# Reading the interface between a nanobody and holo-[acyl-carrier-protein] synthase

The target is holo-[acyl-carrier-protein] synthase from Alphaproteobacteria.

Target sequence: MLIGVGNDIVDIRRIEAVLDRMGERFIERILRPGERAYCERRHDFAAAVARHYALKEAAVKALGTGFRYGVGWRDVGLARPAPGQAFSKPMLTFEGGARQRIEAMLRPGEEVVADWSMSDEPPYATAYVVLFATEAGREKGPRAHAIAPTSEGA

Starting nanobody, numbered sequentially along its chain: QVQLQESGGGLVQPGGSLRLSCAASGFTSNWYQMSWVRQAPGEGREWVSDIGGFDRGTFYADSVKGRFTIARDNVKNTLYLLMDSLKSDDTAVYYCARRSFLLRMPSLDAYPHWGQGTQVTVSS

The two are predicted to dock like this:
């Protein structure tokens, strides 16, 4: 069952201005330690921060909460996939208040499945998040829809 | 309030050396690509050198390669340009600049933040 869809677009220049004004306090408020380490490995640090900012906004829009009801910035974010997996897209995970909100929405025997994408075309960064409730213990295949849809014959 | 303040310029003989400094305040220089750019009298501005964020590589214009070294001290939030084997053609005002990531190719429009410059004069 679809829980929600969220998207966001961010002007990277606005993120640069906030980084300049708030410094470390902004990063520590917004990013999990693993997300920060990833952004620091990028040649485009501010743009990488902006992409993660957009993803968190998109995630809480998909939840329908925004950053309200006990949902904080670090409650939603990317985790590294397990070592040795063939296709290793970082998982979007929910912790703290976001996790509590999701658990309150689920029926007994359900779990959440999240998928996401992010991109940038300077000066903009964007992200897209889709959330589903599905039955727990259902085996997830590899990302079978990764190829462009056959869509357009019709 | 992003601020960049250059120092260390002066008069030097050909073959001499100088170390330029750029004190950054109001931002963390390690998060950004930083540049040295120079302007000779009557000339346009010329890119000299870049250092990537998180010490990710250094790059030099062909005219200074092998003679100049860019460096950054993250504790002092300060950028350096070590200039050796100076030539009269190196005479210019030297600027420190924070590069915008938003432009993929070198461009003077890529520098929203500049220092006031420091004069380097190489004369016999």

None of these binders has been made or assayed, so every structure and outcome is computed rather than measured.

## CDR2 and the target's backbone

The first candidate carries R56E, and its binding is predicted to deteriorate. The comparison is always with the reference, the best design so far, which for now is the starting nanobody. There, R56 in CDR2 hydrogen-bonds to the backbone of target E40, R41 and R42 and lies against R41, R42 and H43. With glutamate, the binder cannot be placed reliably. Arginine can donate hydrogen bonds to backbone carbonyls and a carboxylate cannot, which may explain the loss.

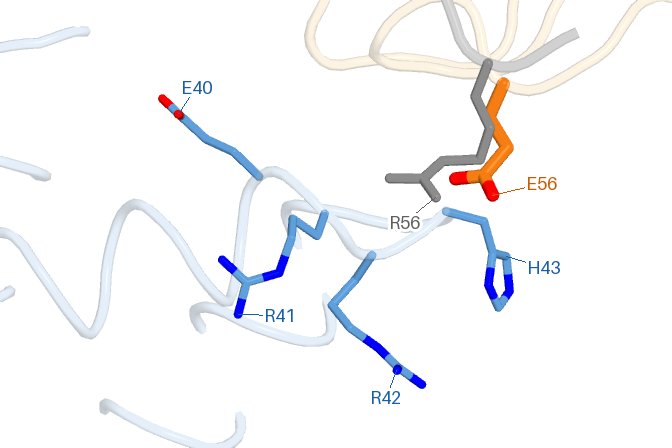
R56E beside target E40, R41, R42 and H43, with the old side chain in gray, the new one in orange and target residues in blue. Each close-up shows one of several predicted models, with close polar atoms joined by dashes; the discussion ignores those that don't recur across predictions.

## CDR3 positions 101 and 102

Carrying Y32H and F101N, the binder forms a weaker predicted interaction than the reference does. Its Y32, in CDR1, rests on target E16 and hydrogen-bonds to D20, while its F101, in CDR3, sits against target H43, D44 and A47. The candidate has no dependable bound structure. Both edits put a smaller, polar side chain in place of a large ring, so either could cost packing.

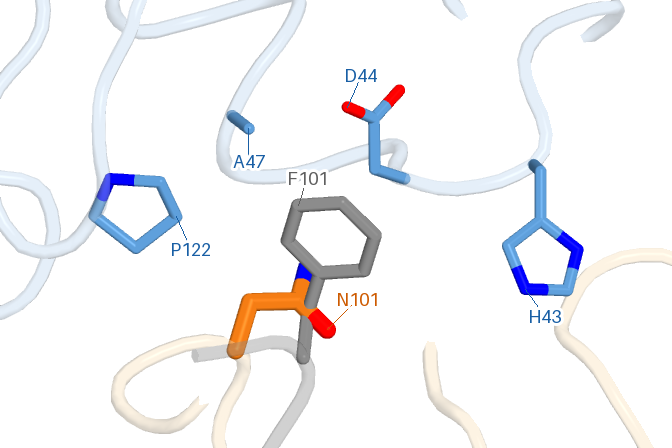
F101N with target H43, D44, A47 and P122.

In terms of predicted binding, F101W with L102Q makes the binder inferior to the reference. Binder L102 normally meets target I12, R13, P122 and P123, and the candidate's placement is too uncertain to show what replaces those contacts. Tryptophan may be too bulky at 101, or glutamine too polar for the isoleucine and prolines facing 102.

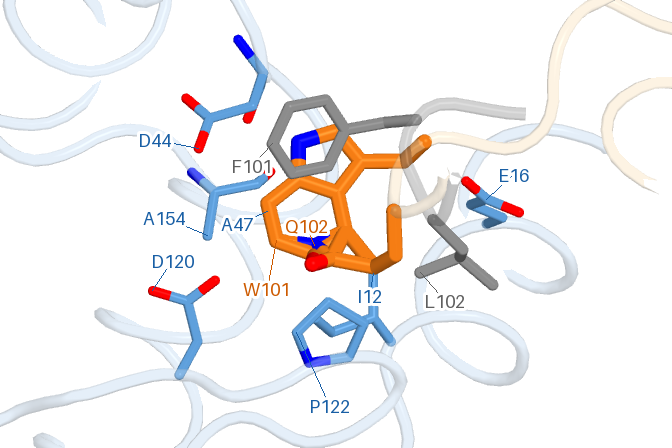
F101W and L102Q among target I12, E16, D44, A47, D120 and P122.

L102A is expected to make the nanobody a far tighter binder, and this candidate becomes the reference. Alanine keeps the contacts with target I12, R13 and P123 and gives up only P122. Next door, binder F101 gains a hydrogen bond from its backbone to target E16, along with packing against A46. The shorter side chain plausibly lets CDR3 settle into a better fit. Notice that the new contacts belong to a neighbor: inspecting only the edited residue would suggest a loss.

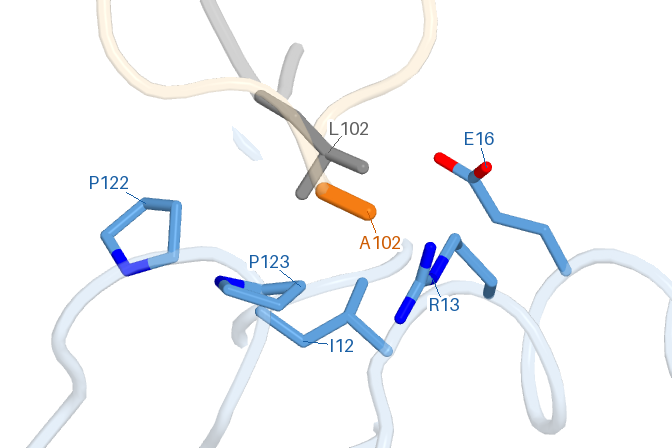
L102A with target I12, R13, E16, P122 and P123.

For the candidate with G26K and F101Q, modelled binding deteriorates sharply. Binder position 26, in CDR1, only grazes target D20 before and after. At 101, glutamine keeps the backbone bond to target E16 and the packing against D44 and A46, loses H43, and adds hydrogen bonds to the backbone of F45, A46 and A47. Elsewhere, binder Y32 picks up target A46 but loses its bond to D20, and binder R56 loses its bond to the target's R41 backbone. New hydrogen bonds need not be a net gain, since polar groups must shed water to form them. That cost may matter here, although G26K could also contribute.

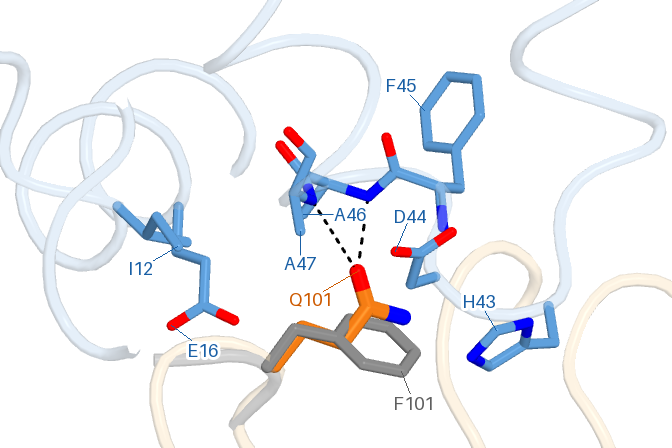
F101Q with target I12, E16 and H43 through A47.

## CDR1 position 31

Carrying W31F, the binder is predicted to interact more weakly than the reference. Both rings contact target L19, G23, E24, I27 and F45, but with the smaller one the nanobody shifts on the target. Binder Y32 loses its packing against target E16 and its bond to D20, and binder V2 also leaves D20. New hydrogen bonds join binder T28 to target E24, binder Y32 to the L19 backbone, and binder R98 to the D20 backbone. These apparently do not repay the losses, and the reference keeps W31.

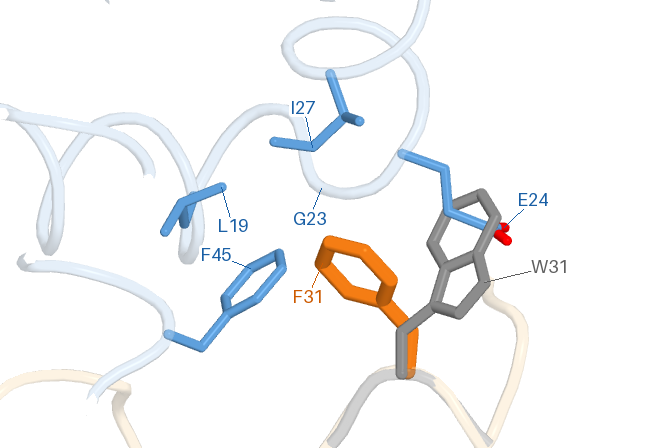
W31F with target L19, G23, E24, I27 and F45, the old binder superimposed on the new pose.

## The binder's arginines

As a partner for the target, the candidate with R56E and R98N is computed to be far inferior to the reference. Binder R56 bonds to the backbone of target E40 and R41 in the reference, and R98 in CDR3 forms a salt bridge with target D20. No trustworthy pose emerges after the edits. Neutral asparagine cannot make that salt bridge, but R56E is already unfavorable alone, so the share due to R98N is unknown.

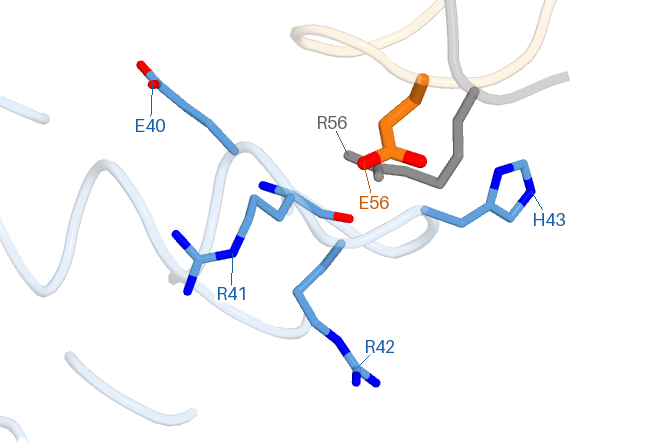
R56E near target E40, R41, R42 and H43.

Together, R98G and R104K are predicted to give a much looser binder, again without a well-defined complex. Glycine removes the side chain that pairs with target D20. Binder R104, also in CDR3, forms a salt bridge with target E121 and leans on P122 in the reference. Lysine retains the charge but lacks arginine's flat group of hydrogen-bond donors. R98G is the more drastic change chemically, though the pair does not separate the two effects.

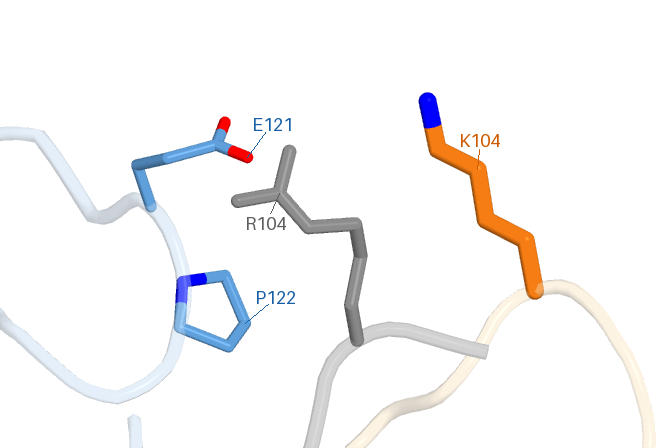
R104K with target E121 and P122, the candidate superimposed on the reference pose.

## CDR2 and CDR3 around target H43 and D44

For the F101K candidate, predicted binding falls steeply. Binder F101 lies against target H43, D44 and A46 and bonds through its backbone to E16, whereas lysine retains only the packing against D44. A positive charge near an aspartate looks attractive on paper, yet no salt bridge appears. The flexible, charged chain probably fills this site less well than the ring does.

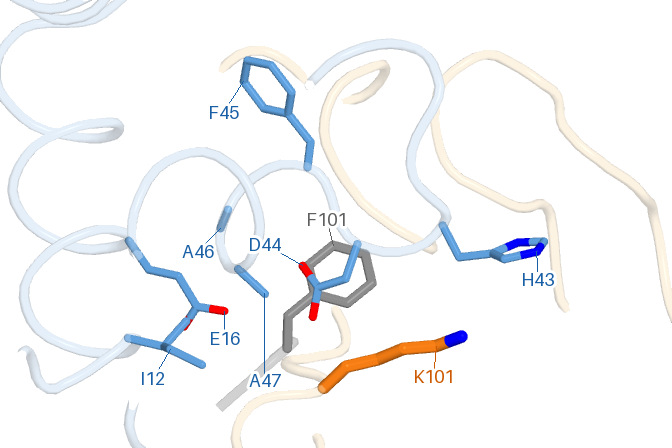
F101K with target I12, E16 and H43 through A47.

With Y32D and R56W, the binder's modelled interaction is far weaker than that of the reference, and its position on the target is unresolved. Aspartate at 32 would bring a negative charge toward target E16 and D20, the acidic residues that tyrosine contacts. Tryptophan at 56 offers bulk but is unlikely to reproduce arginine's bonds to the backbone of target E40 and R41. Either mismatch could be responsible.

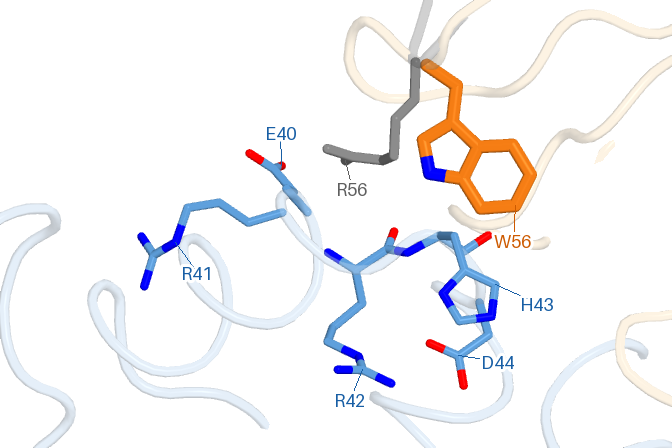
R56W with target E40 through D44, the candidate overlaid on the reference pose.

In terms of expected binding, G53P with F101A makes the binder superior to the reference, and both edits are carried forward alongside L102A. Binder G53, in CDR2, has no consistent contact with the target, whereas proline rests against H43. Alanine at 101 keeps the backbone bond to target E16 and trades H43, D44 and A46 for A47. Binder R56 loses its bond to the target's R41 backbone. One reading is that proline takes over H43 while alanine lets CDR3 sit snugly, but neither edit is tested alone.

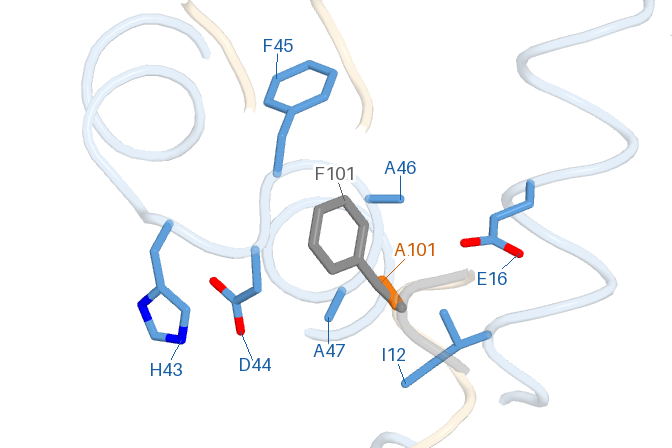
F101A with target I12, E16 and H43 through A47.

A101L is computed to make the nanobody a far looser binder than this new reference. The backbone bond to target E16 survives, but the side chain's contact moves from A47 to D44, and binder Y32 gains a bond to the E16 backbone. Branched leucine may not fit where the methyl group does, ending up against a charged residue instead. Added hydrophobic bulk helps only where the site can accommodate its shape.

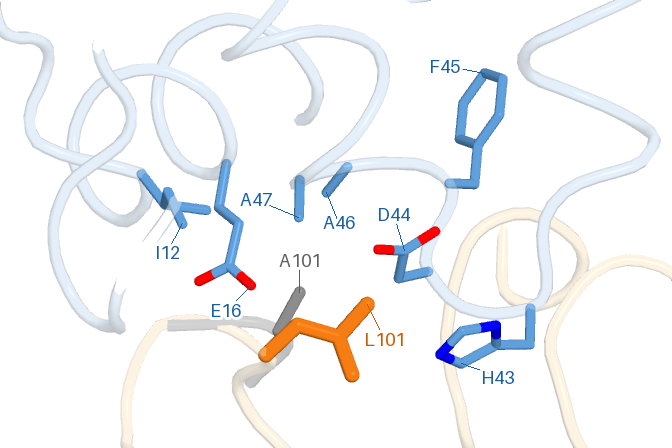
A101L with target I12, E16 and H43 through A47.

## CDR3 near target E121 and P122, and the CDR1 rings

For the candidate with A102F and R104V, binding is expected to deteriorate greatly. Phenylalanine at 102 adds target P122 to its contacts with I12, R13 and P123, and binder A101 gains packing against target E16. Valine at 104, however, makes no lasting contact, so arginine's salt bridge to target E121 and its packing against P122 are gone. The missing charge pair is a likely cause. Bulk at 102 may also hurt, given that alanine outranks leucine there.

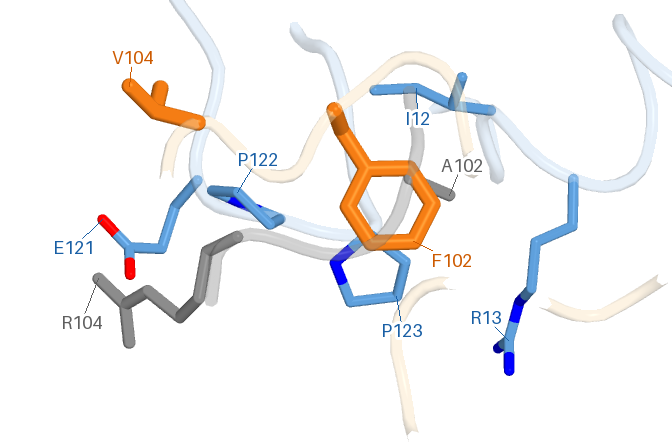
A102F and R104V with target I12, R13, E121, P122 and P123.

Carrying F27I and R104E, the binder has a much weaker predicted interaction than the reference, and no reliable bound arrangement is found. Binder F27, in CDR1, only brushes target D20 in the reference, while binder R104 pairs with target E121. Glutamate at 104 would turn that attraction into repulsion. This is the simpler explanation, though F27I might also disturb the shape of CDR1.

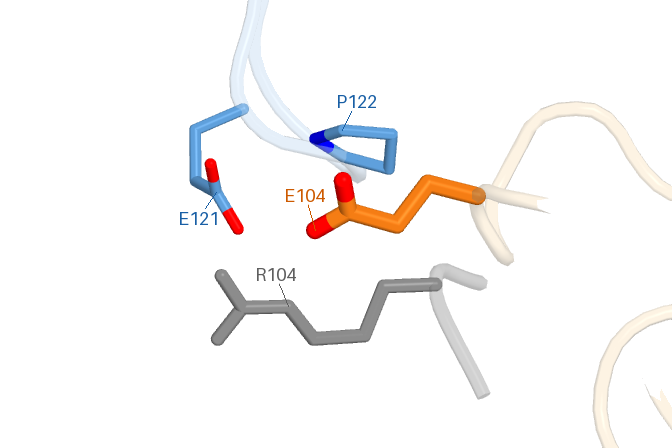
R104E with target E121 and P122.

In modelled binding, W31F with L103Y makes the binder superior to the reference, and both edits are kept. Binder F31 contacts target L19, G23, I27 and F45 but no longer E24. Position 103, in CDR3, only skims target P122 as either leucine or tyrosine. The gains lie elsewhere: binder F27 now rests on target D20, binder Y32 bonds to the backbone of target E16, and binder P53 reaches target F45. Recall that W31F alone is unfavorable in the earlier reference. The difference could come from L103Y or from the G53P and F101A now present, and the contacts do not settle which.

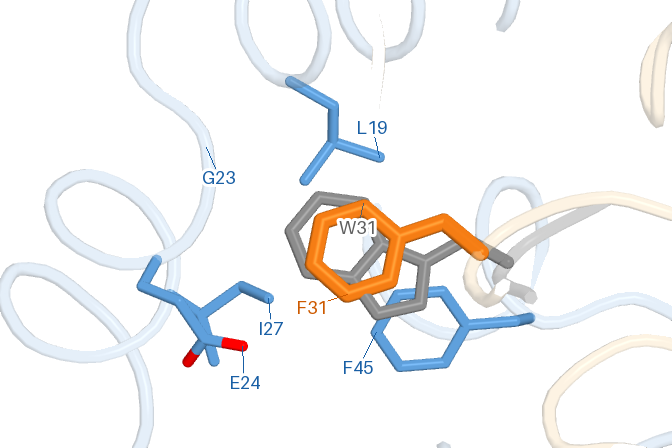
W31F with target L19, G23, E24, I27 and F45.

## The whole interface

This last candidate is the best overall. It differs from the start by W31F, G53P, F101A, L102A and L103Y, is predicted to bind far better, and has a confidently modelled interface.

Final sequence: QVQLQESGGGLVQPGGSLRLSCAASGFTSNFYQMSWVRQAPGEGREWVSDIGPFDRGTFYADSVKGRFTIARDNVKNTLYLLMDSLKSDDTAVYYCARRSAAYRMPSLDAYPHWGQGTQVTVSS

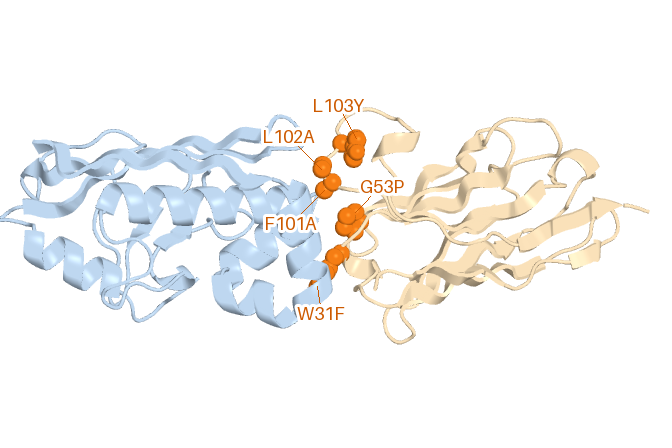
The final complex, with the target in pale blue, the binder in pale orange and the side chains that differ from the start as orange spheres.

The predictions favor a binder that meets this target's acidic residues with arginines. In the final design, binder R98 pairs with target D20 and binder R104 with target D120 and E121, while binder R56 bonds to the backbone of target E40. Every candidate that replaces one of them ranks lower, although only R56 is edited alone.

They also favor rings in CDR1 and CDR2. Binder position 31 takes an aromatic side chain against target L19, I27 and F45, with the choice of phenylalanine or tryptophan apparently depending on the other edits. Binder Y32 engages target E16 and D20, and binder F27 adds packing against D20. Binder P53 covers target H43 and F45, beside the unedited F54 on target E40 and F45.

At binder positions 101 and 102, the predictions favor alanines, which fit against target A46 and A47 and against I12, R13 and P123, respectively. Binder S100 and the backbone of A101 hydrogen-bond to target E16. The evidence for a small residue is cleanest at 102, since alanine at 101 arrives together with P53. The changes to avoid, by these predictions, are lysine or leucine at 101, leucine at 102 and glutamate at 56. Paired edits also argue against polar amides or very large rings at 101 and 102, acidic residues at 32 or 104, and giving up either CDR3 arginine that forms a salt bridge.